# Fitting a minibinder to a MarR family regulator

Our target is a DNA-binding MarR family transcriptional regulator from Roseobacteraceae, with this sequence: MKQGIDDKRRMASVVLLERFVRDIYPIKHSKAIQPLQWSILRYLSEMPADRCEVRWIAEFLGLTRAPVTRAIATLEARNLVRQEINSQDARTKKVVLTEQGLHILASDPIILAAERIRQLSEPDQEQFMKSIRTLALKFGSDESEQY

We start from this minibinder of 82 residues: GLTDREKERILLRLRRYAADIYYFVLLKTPGDPEDDEELRALLRRAARAVAEARRAAGGDRALRRHISSIEALMEFFAAEAQ

A model of the two together, with the target as the first chain:
Amino acid sequence: MKQGIDDKRRMASVVLLERFVRDIYPIKHSKAIQPLQWSILRYLSEMPADRCEVRWIAEFLGLTRAPVTRAIATLEARNLVRQEINSQDARTKKVVLTEQGLHILASDPIILAAERIRQLSEPDQEQFMKSIRTLALKFGSDESEQY
Amino acid sequence: GLTDREKERILLRLRRYAADIYYFVLLKTPGDPEDDEELRALLRRAARAVAEARRAAGGDRALRRHISSIEALMEFFAAEAQ
């Protein structure tokens, strides 16, 4: 009875989700920090220091080490991170945030996007988190691994 | 032997599982038995994917080291759910 209308509503919802995601990073105004660089800064702020070597960062982001190494070099040139010799293994370096790196994280565009979620009631926030978990993580499920 | 494209696909799949575990742990409701059961199911699927990747890698030492590195990350994230 409503299947054609319900299909249009589902498609419209995905279009609005696409717009929401696109608006996270102002394309023309984010001159200093690119999305991969933000992802690295976030990782460093959330993970224990012994998981902050290039290999761990690359594995988490699903990238090879080369683009991560280049992004870290750019962040280091901007004094947002530094590399330190690992006291447990001098062959390796860990990546740490500088004071400026910690400070710039207060301006991370994903924070403003996440603040939009607070506009929902608490039950609606819980349902949104469960729904996005179901939608986004289902891509890695056994059903999705037919690729 | 596996092509570079096939190796990349194997590693990408495992990296996706690692990220999925991380975000599931962040978004699950603490103490919710249904969410805990769903996490256990995700961890079982990830373990099967690691086993499949190891079989596909065979004796390729570099690929096996990458697989083990990602498995260690999965285990670290899963331990945070304890």

The site has two sides. On one, the target offers the aromatic residues Tyr43, Trp56 and Phe60, along with Met47, Pro48 and the charges of Arg51, Arg55, Glu59 and Arg65. On the other, a target helix carrying Glu126, Met129, Lys130 and Arg133 runs into a loop with Leu137 and Phe139. The binder's first helix reaches both sides, while its second lies near the target's Arg133 and its third near the target's Met47 and Trp56.

Every structure and binding outcome here is a computed prediction, untested by experiment. At each step we make one change to the binder and compare the result with the parent, the best design so far.

## The first helix near the target's Glu59

We begin with arginine 15 to isoleucine, and predicted binding is improved. The arginine, in the first helix, rests against the target's Glu59 without forming a salt bridge. Isoleucine keeps that contact and adds the target's Trp56. The binder also shifts, so that its Ser69 hydrogen bonds to the target's Arg51 and its Leu73 meets the target's Pro48. A nonpolar side chain plausibly suits the tryptophan ring, though we cannot separate that from the shift. This design becomes the parent.

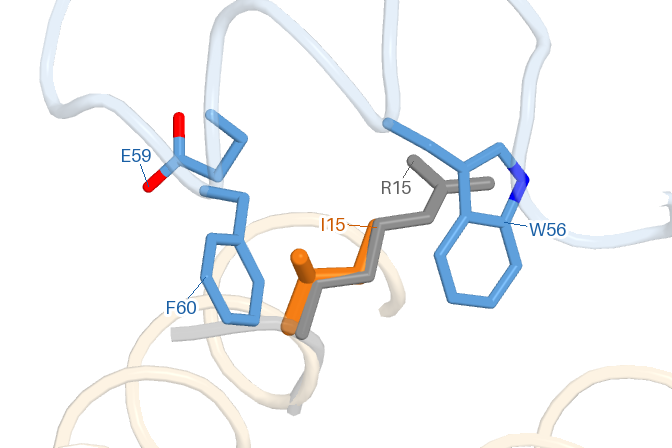
Arginine 15 (gray) to isoleucine (orange), with the old binder laid onto the new pose and the target's Trp56, Glu59 and Phe60 in blue. Dashes in these pictures mark polar contacts in a single prediction; the discussion ignores those that don't recur across predictions.

## Along the target from Glu126 to Phe139

Farther along the first helix, aspartate 20 to tyrosine leaves predicted binding about the same. Aspartate already touches the target's Leu137 and Phe139. Tyrosine keeps those neighbours, reaches the target's Lys138 and hydrogen bonds to its backbone. The added contacts bring no evident benefit, so aspartate stays.

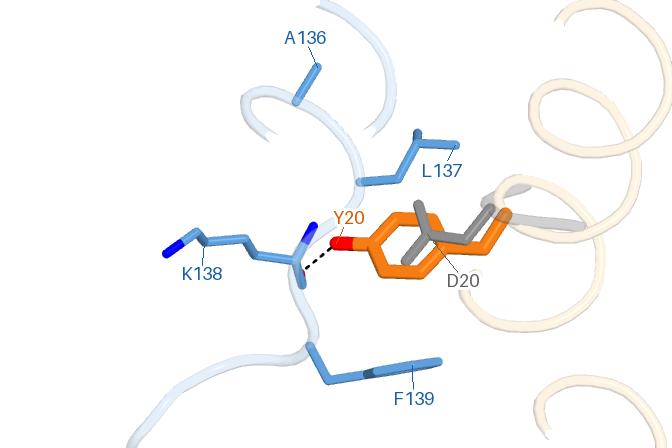
Aspartate 20 to tyrosine, beside the target's Leu137, Lys138 and Phe139.

In the binder loop that follows, we change threonine 29 to histidine, and predicted affinity holds level. Threonine's hydrogen bond to the target's Glu126 gives way to simple contact. Elsewhere, the binder's Arg16 meets the target's Lys138, and the binder's Tyr17 and Asp20 gain hydrogen bonds to the target's Glu145 and Lys138 backbone, respectively. The gains and the loss may cancel. We keep threonine.

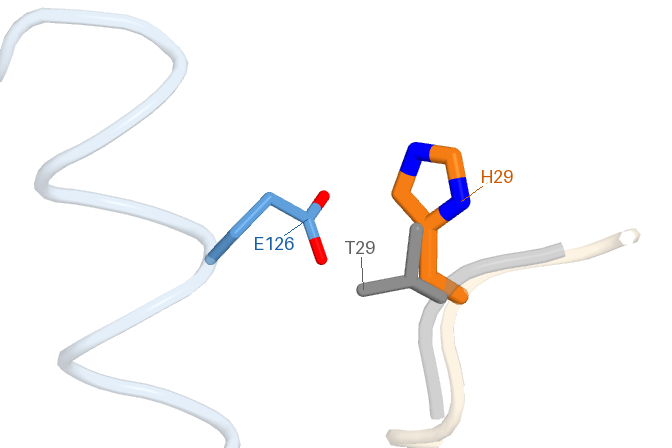
Threonine 29 to histidine, next to the target's Glu126.

With alanine 41 to tryptophan, in the second helix, predicted binding is essentially unchanged. Alanine has no lasting contact with the target, whereas tryptophan reaches the target's Phe139. Pairing aromatic rings can bury useful surface, but this pairing appears to add little, and it is not carried forward.

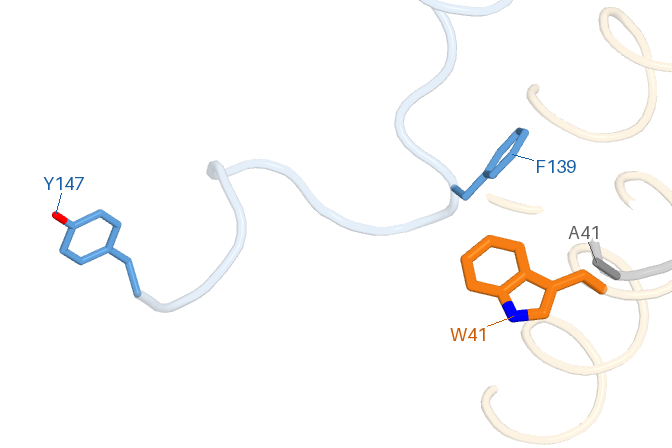
Alanine 41 to tryptophan, with the target's Phe139 and Tyr147.

## The target's Tyr43, Trp56 and Phe60

Now we change isoleucine 15 to phenylalanine, and predicted affinity rises. Isoleucine touches the target's Trp56 and Glu59, and the ring extends that reach to the target's Tyr43, Arg51 and Phe60. A broad, flat side chain probably fits among these aromatic residues better than a short, branched one.

The binder's Glu8 also gains a salt bridge to the target's Arg55, and the binder's Asp20 a hydrogen bond to the target's Lys138 backbone. The binder's Ser69 loses a backbone hydrogen bond to the target's Arg51. We carry Phe15 forward.

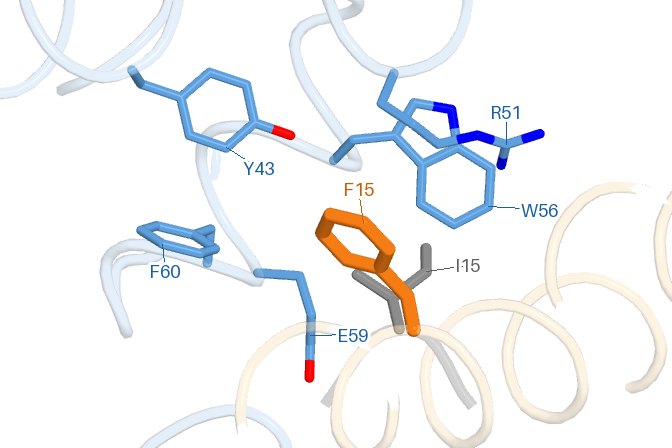
Isoleucine 15 to phenylalanine, among the target's Tyr43, Arg51, Trp56, Glu59 and Phe60.

## Contacts with the target's Phe139 and Arg51

Leucine 42 to phenylalanine makes no real difference to predicted binding. From the second helix, either side chain lies against the target's Phe139. Leucine seems to supply all the nonpolar surface that is useful here, so it remains.

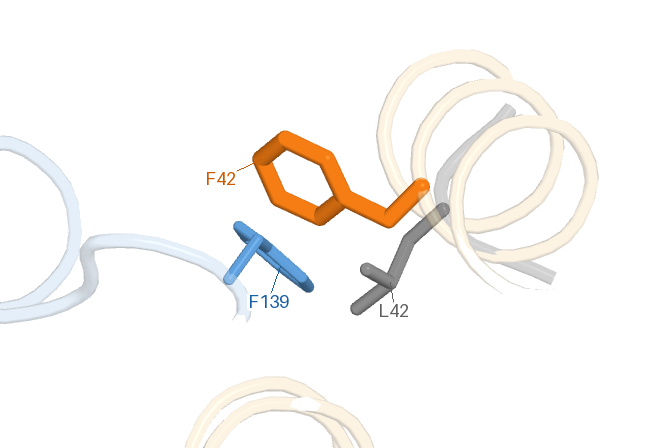
Leucine 42 to phenylalanine, beside the target's Phe139.

In the third helix, isoleucine 70 to aspartate is predicted to bind about as well as the parent. Nonpolar contact with the target's Trp56 is exchanged for a salt bridge with the target's Arg51. These very different interactions may be of similar worth at this spot. We stay with isoleucine.

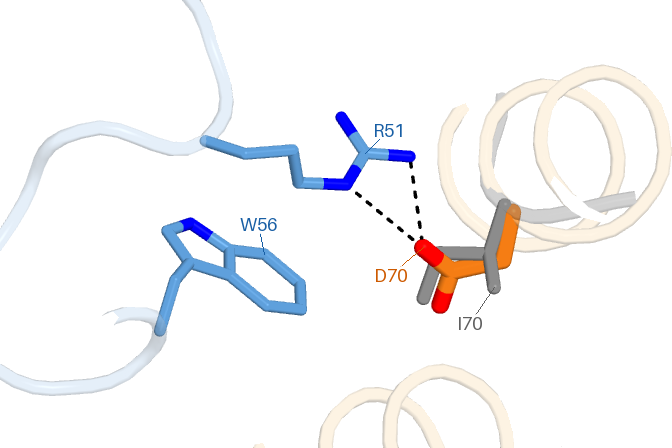
Isoleucine 70 to aspartate, with the target's Arg51 and Trp56.

Back in the first helix, we change phenylalanine 24 to tyrosine, and predicted affinity stays about where it is. Either ring sits against the target's Arg133, Leu137 and Phe139, and tyrosine adds a hydrogen bond to that arginine. A hydroxyl gives up bonds with water to enter an interface, which may offset the gain. Phenylalanine is retained.

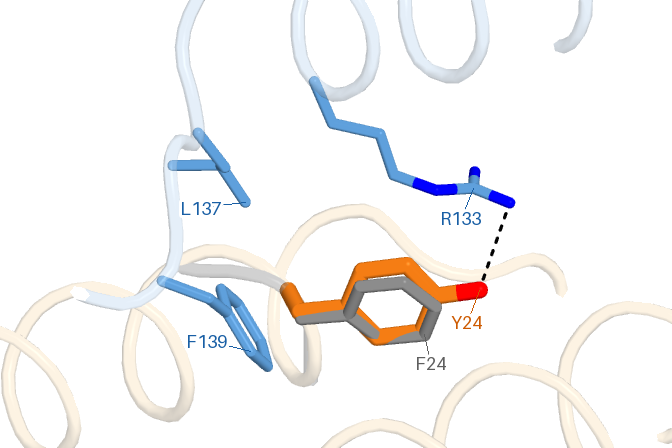
Phenylalanine 24 to tyrosine, near the target's Arg133, Leu137 and Phe139.

## The length of the first helix and the loop beyond

The next step is alanine 19 to lysine, and predicted binding is stronger. Alanine touches the target's Phe60, and so does lysine. Meanwhile the binder's Asp20 loses its hydrogen bond to the target's Lys138 backbone, and the binder's Glu34 loses a salt bridge to the target's Lys130.

These contacts do not explain the improvement. Lysine's long chain might cover more of the ring, or its charge might suit the target's nearby Glu59, although no salt bridge appears. Lys19 joins Phe15 in the parent.

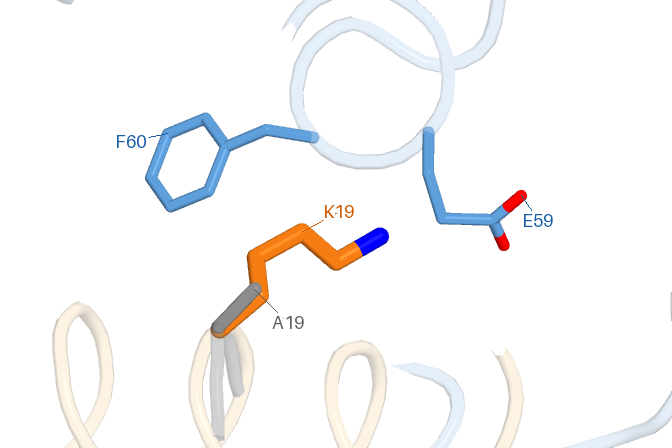
Alanine 19 to lysine, beside the target's Glu59 and Phe60.

When we change arginine 9 to alanine, predicted binding is effectively unchanged. Neither residue stays in touch with the target, which probably explains why removing a long, charged side chain matters so little. The parent keeps its arginine.

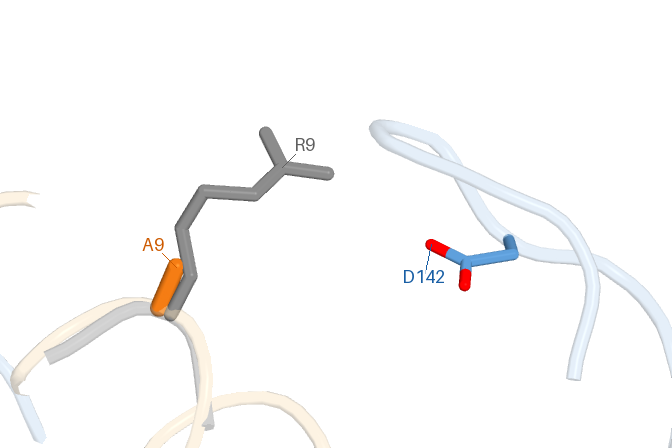
Arginine 9 to alanine, with the target's Asp142.

With leucine 27 to glycine, predicted affinity falls sharply. Leucine lies against the target's Met129 and Arg133. Glycine manages only a backbone hydrogen bond to that arginine, and across the site the binder's Leu73 loses touch with the target's Arg51. The missing nonpolar contact is a likely cause, and glycine's flexibility may also loosen the end of the helix. We keep leucine.

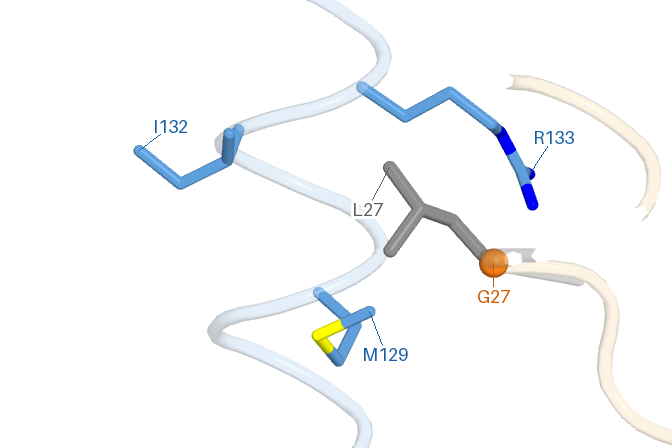
Leucine 27 to glycine, facing the target's Met129, Ile132 and Arg133.

Leucine 11 to alanine leaves predicted affinity much as it is. Even the short side chain reaches the target's Trp56, so bulk seems dispensable here. The target's Arg51 loses its contacts with the binder's Ser69 and Leu73 but gains a hydrogen bond with the binder's His66. The binder's Arg45 also bonds to the target's Phe139 backbone. The change is not adopted.

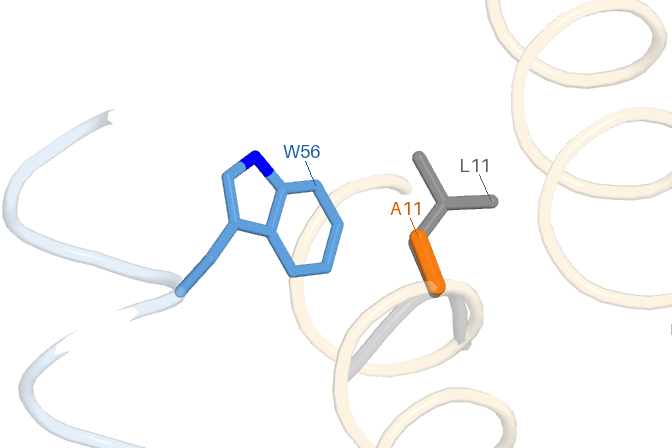
Leucine 11 to alanine, next to the target's Trp56.

In the loop, we reverse a charge with aspartate 32 to arginine, and predicted binding holds steady. A salt bridge with the target's Lys130 is replaced by positive charges close together. That would ordinarily be unfavorable, so the contacts do not account for the result. Perhaps water screens the charges around this loop. Aspartate stays.

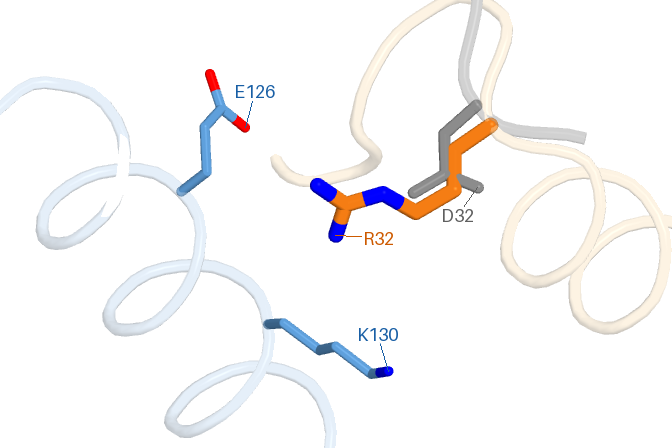
Aspartate 32 to arginine, near the target's Glu126 and Lys130.

## The target's Arg55, Arg65 and neighbouring rings

Near the start of the first helix, we change glutamate 8 to glutamine, and predicted binding is reduced. Glutamate lies along the target's Arg55 and forms salt bridges with it and with the target's Arg65. Glutamine retains only a hydrogen bond to the latter. Because the side chains are so alike in size, the comparison points to the negative charge. We keep glutamate.

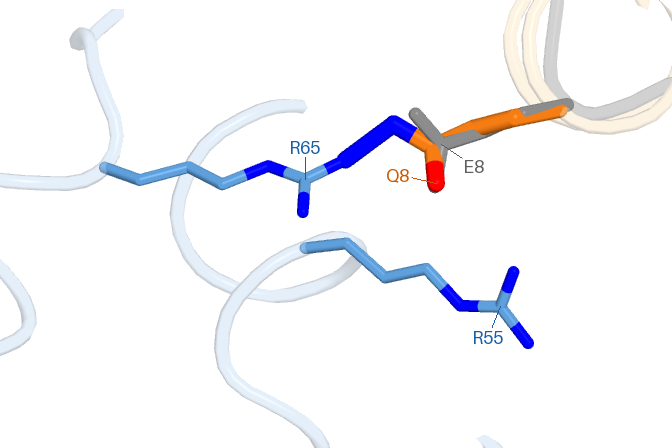
Glutamate 8 to glutamine, with the target's Arg55 and Arg65.

Phenylalanine 15 to methionine is predicted to bind far worse. Methionine still meets the target's Trp56, Glu59 and Phe60, but misses its Tyr43 and Arg51. The binder's Glu8 also loses its salt bridges, and the binder's Leu11 leaves the target's Trp56, although the binder's Phe76 gains contact with the target's Pro48. A flexible nonpolar chain apparently cannot replace the ring, which may help seat this part of the helix. The parent stands.

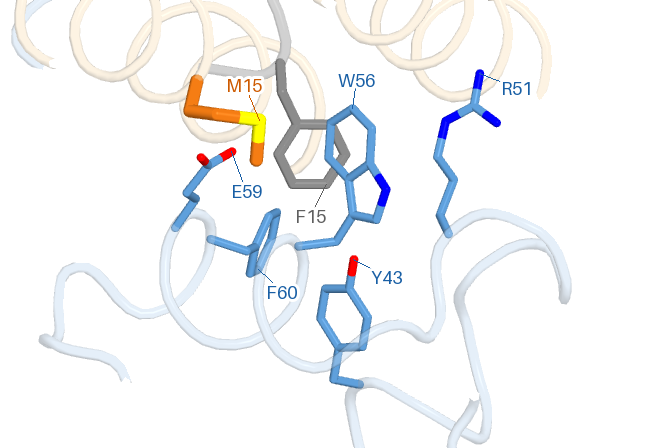
Phenylalanine 15 to methionine, among the target's Tyr43, Arg51, Trp56, Glu59 and Phe60.

For phenylalanine 15 to histidine, predicted binding is much weaker. Histidine touches the target's Trp56 and hydrogen bonds to its Glu59, but loses the target's Tyr43, Arg51 and Phe60. The binder's Glu8 and Leu11 suffer the same losses as with methionine. The binder's Phe76 again meets the target's Pro48, and the binder's Ser69 gains a backbone hydrogen bond to the target's Arg51, without making up the difference. This ring seems too small or too polar, so phenylalanine remains.

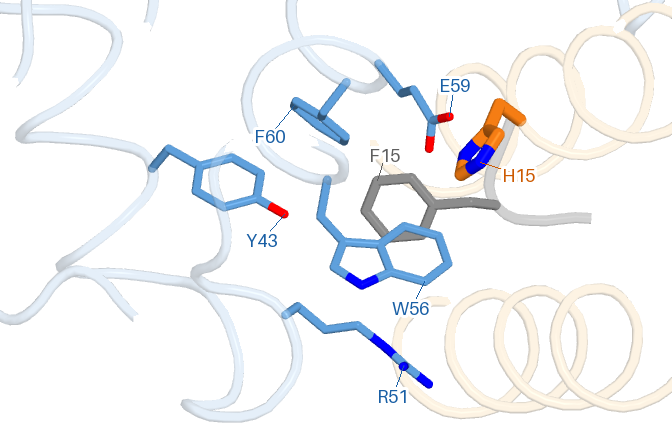
Phenylalanine 15 to histidine, with the target's Tyr43, Arg51, Trp56, Glu59 and Phe60.

We change glutamate 8 to alanine, and predicted affinity falls steeply. The salt bridges vanish, and alanine makes no persistent contact in their place. The binder's Leu11 and Leu12 come away from the target's Trp56, and its Phe15 from the target's Tyr43, while its Phe76 picks up the target's Pro48. This suggests that glutamate, which we retain, helps hold its neighbours against the target.

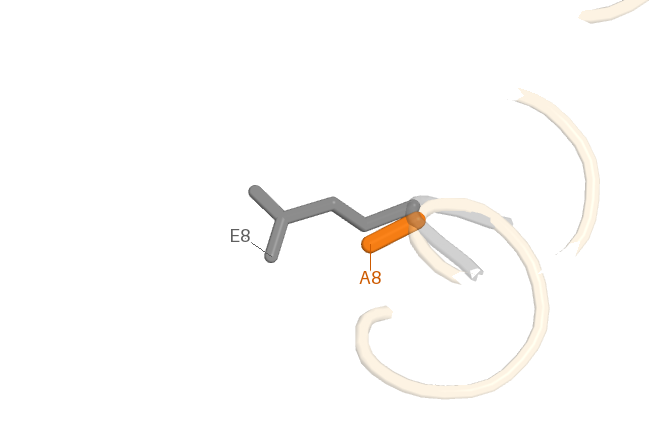
Glutamate 8 to alanine, with the old binder laid onto the new pose.

With glutamate 8 to tryptophan, predicted binding is weaker. Tryptophan leans on the target's Arg55 and Trp56 but cannot form salt bridges. The binder's Leu12 and Ile70 lose the target's Trp56, and the binder's Phe15 loses the target's Tyr43. In return, the binder's Lys19 and Arg45 hydrogen bond to the target's backbone at Phe60 and Phe139, respectively. Keeping some contact may be why tryptophan and glutamine cost less than alanine. Glutamate stays.

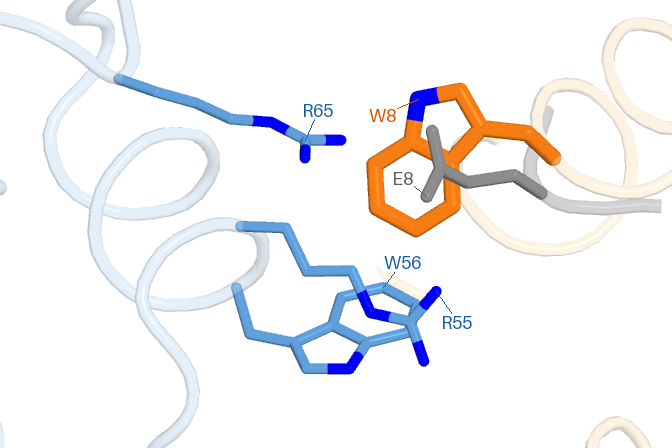
Glutamate 8 to tryptophan, beside the target's Arg55, Trp56 and Arg65.

## The whole interface

The best design differs from the start by arginine 15 to phenylalanine, reached through isoleucine, and alanine 19 to lysine. It is predicted to bind far better than the starting design, and its interface is modelled with confidence.

Here is its sequence: GLTDREKERILLRLFRYAKDIYYFVLLKTPGDPEDDEELRALLRRAARAVAEARRAAGGDRALRRHISSIEALMEFFAAEAQ

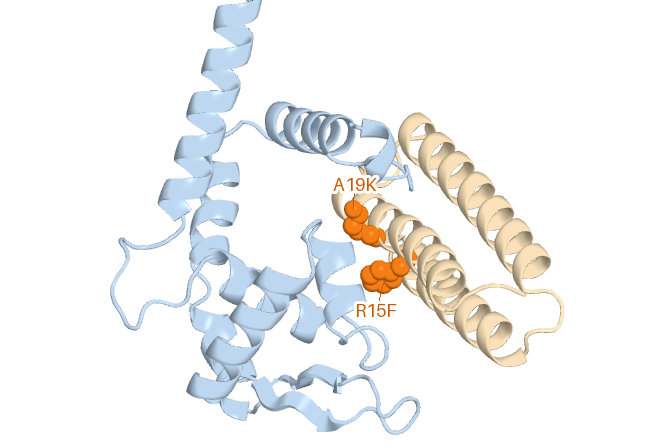
The final complex, with the target pale blue, the binder pale orange and the side chains that differ from the start as orange spheres.

So what does this target want? The predictions favor a binder anchored through its first helix. At position 15 they favor phenylalanine, a broad nonpolar ring among the target's Tyr43, Trp56 and Phe60. At position 8 they favor glutamate, whose negative charge meets the target's Arg55 and Arg65. At position 27 they favor keeping leucine's nonpolar bulk against the target's Met129 and Arg133, though glycine is our only comparison. At position 19 they prefer lysine to alanine, for reasons that remain uncertain.

Binder positions 9, 11, 20, 24, 29, 32, 41, 42 and 70 each tolerate the one substitution tried, and an extra ring or hydrogen bond there does not by itself improve predicted binding. What the predictions tell us to avoid is removing the charge at position 8, replacing the phenylalanine at position 15 with a flexible chain or a smaller polar ring, and stripping the side chain from position 27.